# Shaping a minibinder around a thioredoxin's tryptophan

A tryptophan sits in a loop just ahead of a pair of cysteines in our target, a thioredoxin family protein from a Thermoplasmata archaeon. We begin with a helical minibinder of 67 residues and compare each variant with the current lead, the best design up to that point. All structures and changes in binding described here come from computation, not from experiment.

Target sequence: MEKWGAEAFQGNRLDRPGDWGICFLADWCPFCRAYVRVFKKLDGAAPFPLAIADVTDLDSPLWDSFHIDVVPTLVAFRDGKAIWRKDGERMVGLTARDLDELRKALAR

Starting binder: MTEAQRKALLMAAAFQQGGPENRKLILEYFKKAAKKSPKWAEEIKENRELFKKLFGEEFVKELEAAQ

This is the structural model for those sequences.
Amino acid sequence: MEKWGAEAFQGNRLDRPGDWGICFLADWCPFCRAYVRVFKKLDGAAPFPLAIADVTDLDSPLWDSFHIDVVPTLVAFRDGKAIWRKDGERMVGLTARDLDELRKALAR
Amino acid sequence: MTEAQRKALLMAAAFQQGGPENRKLILEYFKKAAKKSPKWAEEIKENRELFKKLFGEEFVKELEAAQ
């Protein structure tokens, strides 16, 4: 599973064609560290590739470009455009059900 | 929501669940932001009670002492 920084993006667009499931994660966030295991389980099982958008750097432009208020945050991209998004719940994070919703968003 | 409020809420879980290294990282972030921007310094001051609630009185005192 690839791990990307701001260089993979142009503003709020992913600089890649096709469908991508992307999770914004920071190494210092306990809920991100827990969720990475869940997110990796979808890798190879989904009909689209997955990647991590690394926002460990607090000065990363990704915080502003995507207006990230919480990590982890899960986004579905289609041909560079974010078409679905789920922000993690504060003090809880994300769940496996959120991955099911990601799959449904990209099946449309 | 102000940028100081946004970042405080973002960091709260990492502070509460993390160890002393996360405390240091978060404190240094806000110190640098306040030094670089009068707007940031003002927003932190205006939201002192939020910062105290999320990070504790000692954290806030250290942040104020650096300004």

That tryptophan is the target's W28. The site around it includes the hydrophobic P30, F31, L58, W63, V70 and M91, the acidic D57, D59, D64 and D69, and the basic R33 and R90. The binder meets it with helices 1 and 2.

## 1. R6A

In helix 1 of the binder, R6 forms salt bridges with the target's D64 and D69, packs against D69 and hydrogen-bonds to the backbone of I68. Mutating it to alanine is predicted to destabilize the complex greatly. No reliable binding mode emerges, probably because a methyl group supplies neither the charge nor the reach to engage the aspartates.

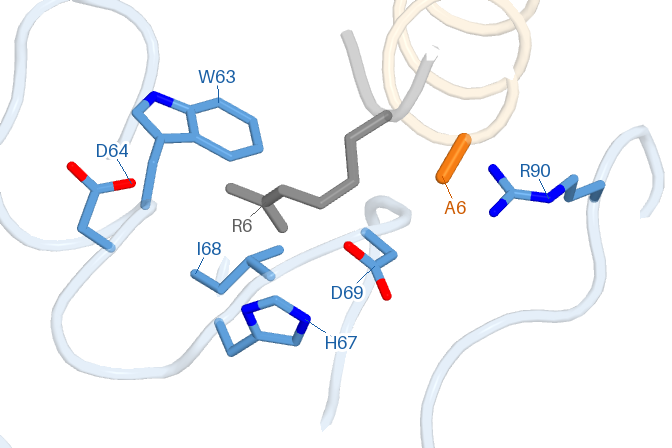
R6A overlaid on the lead's pose near target D64, I68 and D69, with the old side chain in gray, the new one in orange and target residues in blue. The close-ups each come from a single predicted structure, whose polar contacts are dashed; only those that persist from model to model count as bonds in the text.

## 2. R6V

This variant puts valine in place of the same arginine, the partner of target D64 and D69. Again the mutation is predicted to destabilize the complex severely, and the binder cannot be placed with confidence. Extra hydrophobic bulk does not rescue the position, which suggests that this acidic patch needs a long, positive side chain.

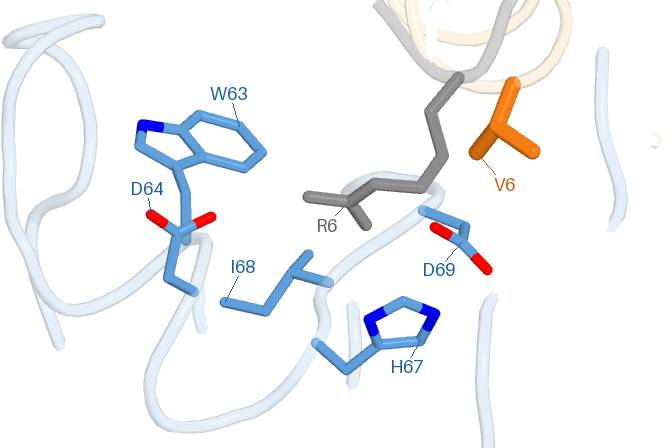
R6V overlaid on the lead's pose, with target D64, I68 and D69.

## 3. A13P and Y29Q

The binder's A13, in helix 1, rests against target F31 and M91, while Y29, in helix 2, lies on target L58. Together, the mutations are predicted to stabilize the complex, and this variant becomes the current lead.

The binder shifts its pose. P13 only grazes the target's M91, but Q29 reaches W28 and T56 as well as L58. Binder K7, L10 and Q17 gain contacts with target W63, W28 and M91, respectively. In exchange, binder R6 loses its hydrogen bond to I68 and its packing on D69, and binder L25 leaves L58. The new seating may suit the surface better overall, but neither mutation can be credited alone.

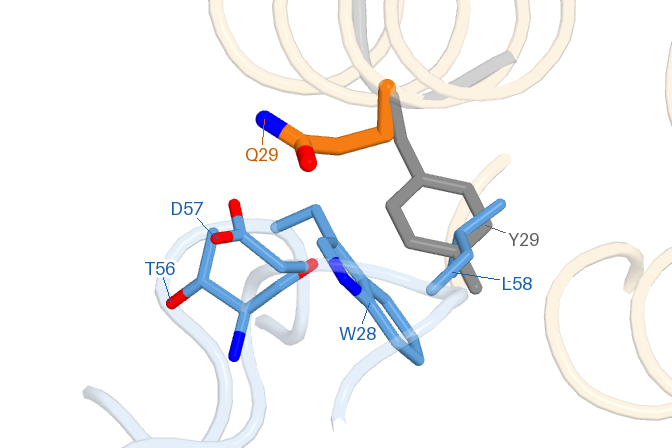
Y29Q with the old binder overlaid on the new pose, beside target W28, T56 and L58.

## 4. Q29G and K36V

Both positions lie in helix 2, where Q29 touches target W28, T56 and L58, and K36 pairs with target D57 and D59. The double mutation is predicted to destabilize the complex sharply, leaving no dependable pose. Glycine removes a packing side chain and tends to loosen helices, while valine removes the charge. Either could contribute.

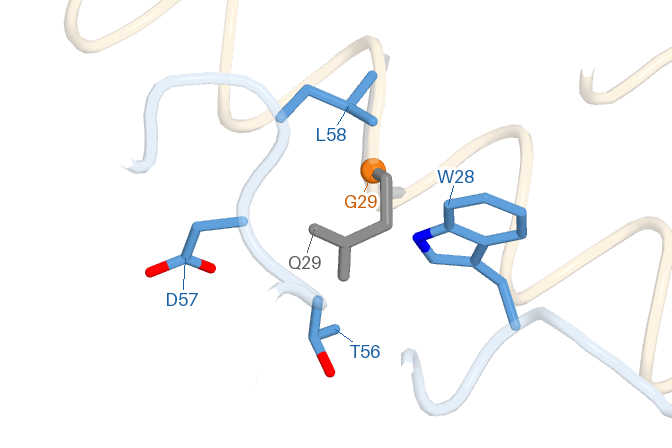
Q29G beside target W28, T56 and L58.

## 5. L25T

The binder's L25, in helix 2, lies against target W28. A threonine here is predicted to destabilize the complex, so leucine stays. T25 still touches the tryptophan, but being shorter and more polar, it probably covers the ring less well.

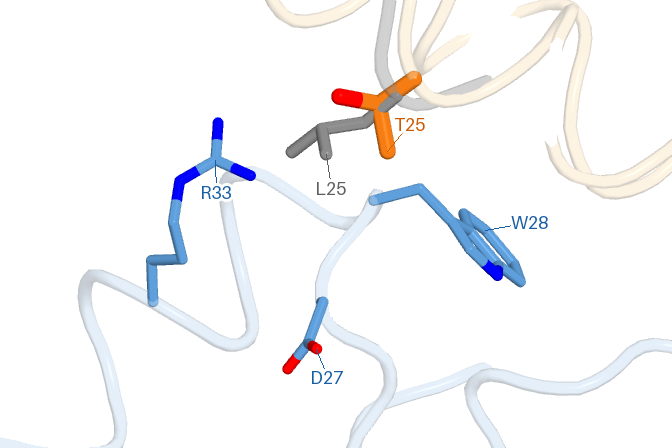
L25T with target D27, W28 and R33.

## 6. Q29H

Here only the binder's Q29 changes, the residue that meets target W28, T56 and L58. Histidine is predicted to destabilize the complex strongly, and no convincing pose is found. It shares glutamine's ability to hydrogen-bond, but its rigid ring may not fit where the flexible amide does.

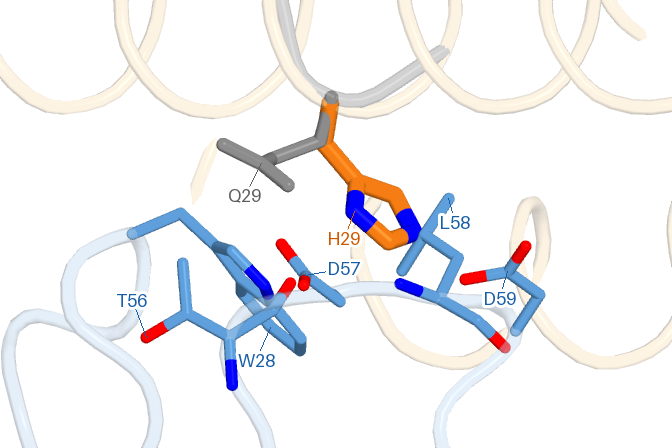
Q29H overlaid on the lead's pose, with target W28, T56 and L58.

## 7. M11D and Q29L

The binder's M11, in helix 1, packs against target W28 and L58, which binder Q29 also touches along with T56. This pair of mutations is predicted to destabilize the complex greatly. With no trustworthy pose, we can only infer the cause: aspartate brings charge to a hydrophobic surface, and leucine replaces a polar tip with a branched, nonpolar one. Their effects cannot be separated.

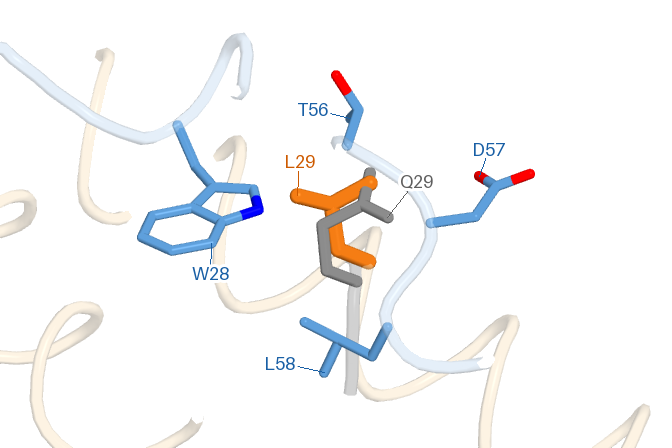
Q29L overlaid on the lead's pose, with target W28, T56 and L58.

## 8. A14S

In the current lead, A14 of helix 1 touches target P30. Serine is predicted to stabilize the complex, and it is carried forward alongside P13 and Q29.

S14 contacts both W28 and P30 on the target, and binder L10 picks up target D69. The slightly larger side chain may fill the space beside the tryptophan more snugly. No hydrogen bond to the target appears, so the gain is not evidently due to the hydroxyl's polarity.

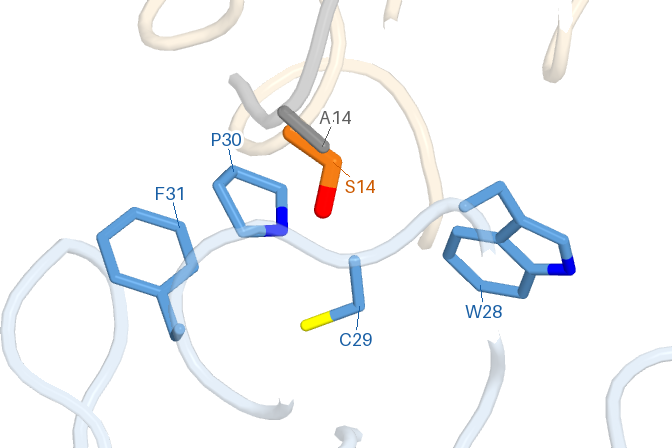
A14S beside target W28, C29, P30 and F31.

## 9. G18R

The binder's G18, in helix 1, makes only glancing contact with target P30. Arginine in its place is predicted to destabilize the complex severely, and the binder has no well-defined placement. There may be little room for a long side chain here, or the backbone may depend on glycine's flexibility.

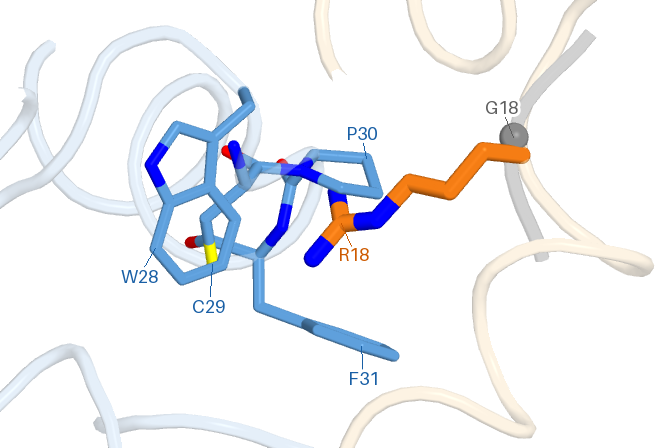
G18R overlaid on the lead's pose, near target W28, P30 and F31.

## 10. N22F

From helix 2, the binder's N22 hydrogen-bonds to the backbone of target W28. Exchanging it for phenylalanine is predicted to stabilize the complex greatly, making this variant the current lead.

F22 spreads across target W28, C29, P30 and R33. Binder P13 now packs against target F31, and binder E21 forms a salt bridge with target R33. The broad ring probably buries enough surface to more than repay the lost hydrogen bond, which had to compete with water anyway.

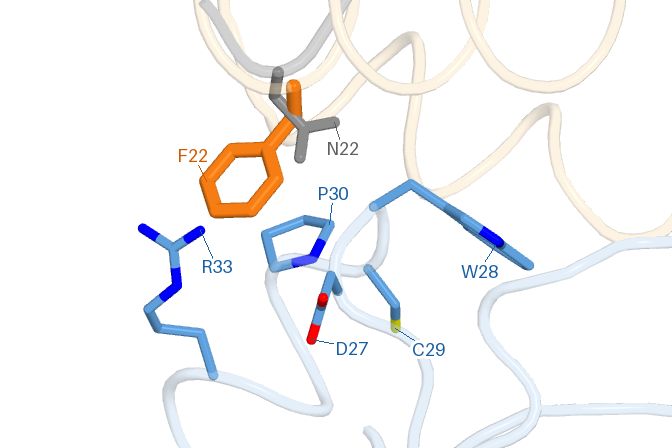
N22F with target W28, C29, P30 and R33.

## 11. F22A

Alanine now replaces the phenylalanine that covers target W28, C29, P30 and R33. The mutation is predicted to destabilize the complex by a wide margin. A22 just brushes W28 and R33, and binder E21 loses its salt bridge to R33. This supports the idea that the ring's size matters, and that simply being nonpolar is not enough.

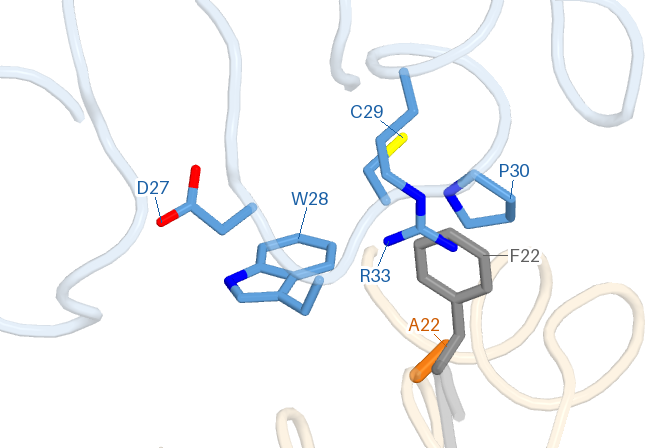
F22A with target W28, C29, P30 and R33.

## 12. K7D and F30M

The binder's K7, in helix 1, lies along target L58 and W63, and its F30, in helix 2, also touches L58. Mutating both is predicted to destabilize the complex strongly, with no reliable pose. Aspartate lacks lysine's long hydrocarbon stem and adds negative charge near an acidic region, while methionine gives up a rigid ring. Either change, or both, could be responsible.

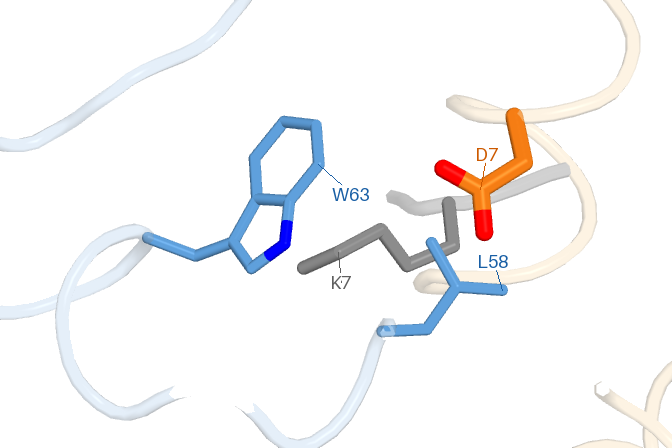
K7D beside target L58 and W63.

## 13. K36H

In the current lead, K36 of helix 2 forms a salt bridge with target D59. Histidine is predicted to leave the stability of the complex essentially unchanged, and the lead keeps its lysine. H36 makes no lasting contact with the target, so the bridge seems to add little. This hints that Q29G mattered more in variant 4, although both the substitution at 36 and the lead differed there.

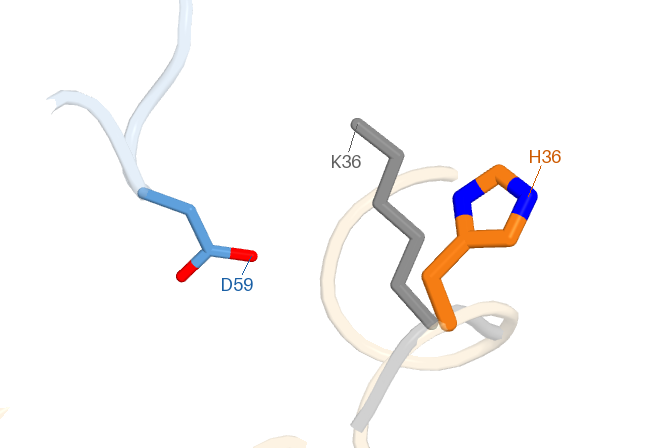
K36H near target D59.

## 14. L25F

This variant swaps the binder's L25, which rests on target W28, for phenylalanine. The swap is predicted to destabilize the complex greatly, and no credible binding mode remains. An aromatic ring next to a tryptophan is not automatically favorable, and this one may be too bulky for the space.

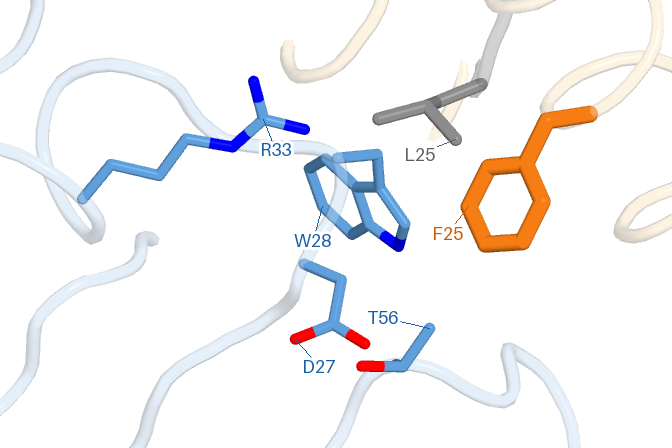
L25F with target D27, W28, R33 and T56.

## 15. L25R

Arginine is next to replace the leucine lying against target W28. It too is predicted to destabilize the complex sharply. R25 still touches W28, but binder P13 loses contact with target F31. Taken together, threonine, phenylalanine and arginine suggest that position 25 needs both leucine's moderate size and its nonpolar character.

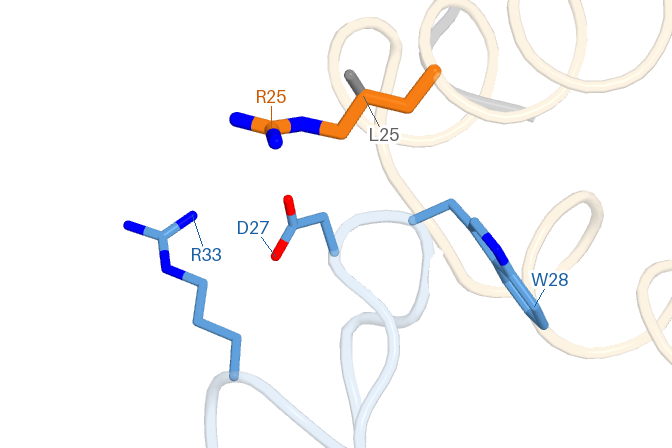
L25R with target D27, W28 and R33.

## 16. E21K

The binder's E21, in helix 2, pairs with target R33. Reversing its charge is predicted neither to stabilize nor to destabilize the complex appreciably, so the lead stands. K21 has no persistent target contact and can presumably turn toward water. The salt bridge was therefore probably a minor part of the gain from N22F.

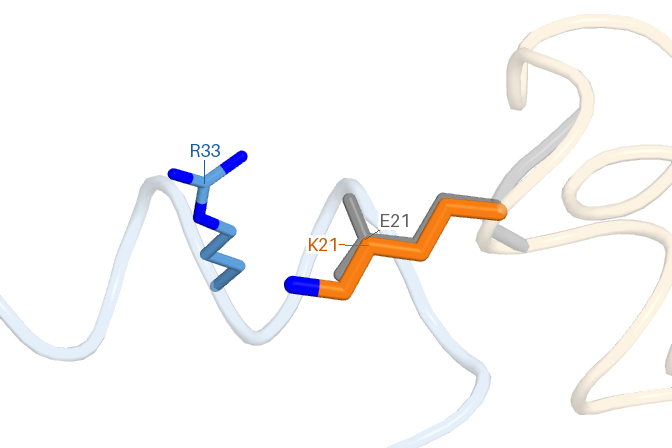
E21K near target R33.

## 17. M11E

This time the binder's M11, packed against target W28 and L58, is mutated on its own. Glutamate is predicted to destabilize the complex severely, and the pose becomes uncertain. Its length is close to methionine's, so the likely problem is burying a charge against hydrophobic residues. The same could apply to M11D in variant 7.

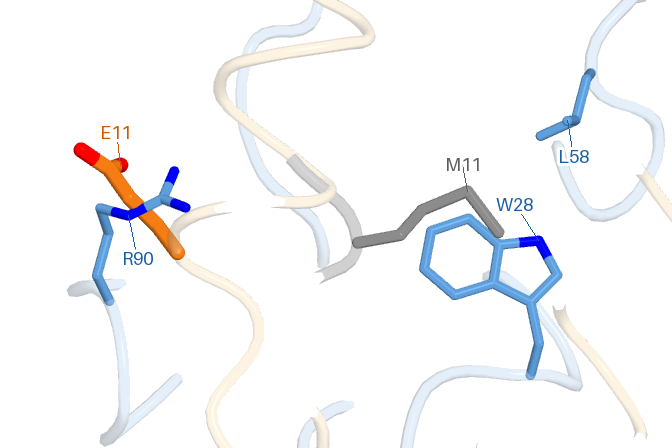
M11E overlaid on the lead's pose, with target W28, L58 and R90.

## 18. I26Y

The binder's I26, in helix 2, also packs against target W28. A tyrosine here is predicted to destabilize the complex greatly and is not kept. No reliable pose results, perhaps because the larger ring crowds an already closely surrounded tryptophan.

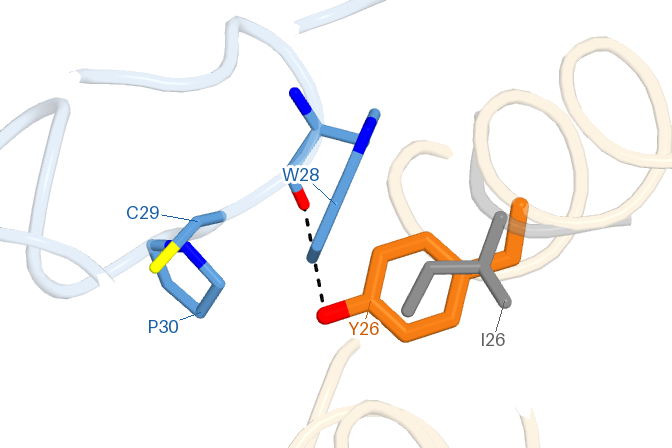
I26Y beside target W28, C29 and P30.

## The final design

The best design overall is variant 10, which carries A13P, A14S, N22F and Y29Q. Together these mutations are predicted to stabilize the complex greatly relative to the start, and the interface is modelled with confidence.

Final binder: MTEAQRKALLMAPSFQQGGPEFRKLILEQFKKAAKKSPKWAEEIKENRELFKKLFGEEFVKELEAAQ

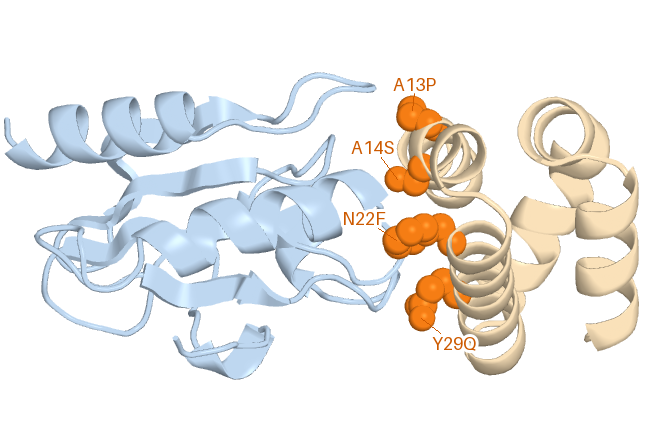
The whole final complex, with the target in pale blue, the binder in pale orange and the side chains that differ from the start as orange spheres.

## What this target wants from a binder

The predictions favor a close-fitting, largely nonpolar cradle around the target's W28, built from binder positions 10, 11, 14, 22, 25, 26 and 29. Position 22 does best with a broad aromatic ring that also covers target P30. Methionine suits 11, a small serine suits 14, and leucine and isoleucine suit 25 and 26. Glutamine is favored at 29, though it arrived together with proline at 13, which lies against target F31, R90 and M91.

Among the charged contacts, the predictions favor keeping arginine at binder position 6, facing target D64 and D69. The salt bridges from binder positions 21 and 36 each appear dispensable. K7 and F30 of the binder, both against target L58, are safest retained, although they were only changed together.

The changes to avoid, by these predictions, are a short nonpolar residue at binder position 6, negative charge at 11, arginine at 18, alanine at 22, threonine or arginine at 25, histidine at 29, and bulky rings at 25 or 26.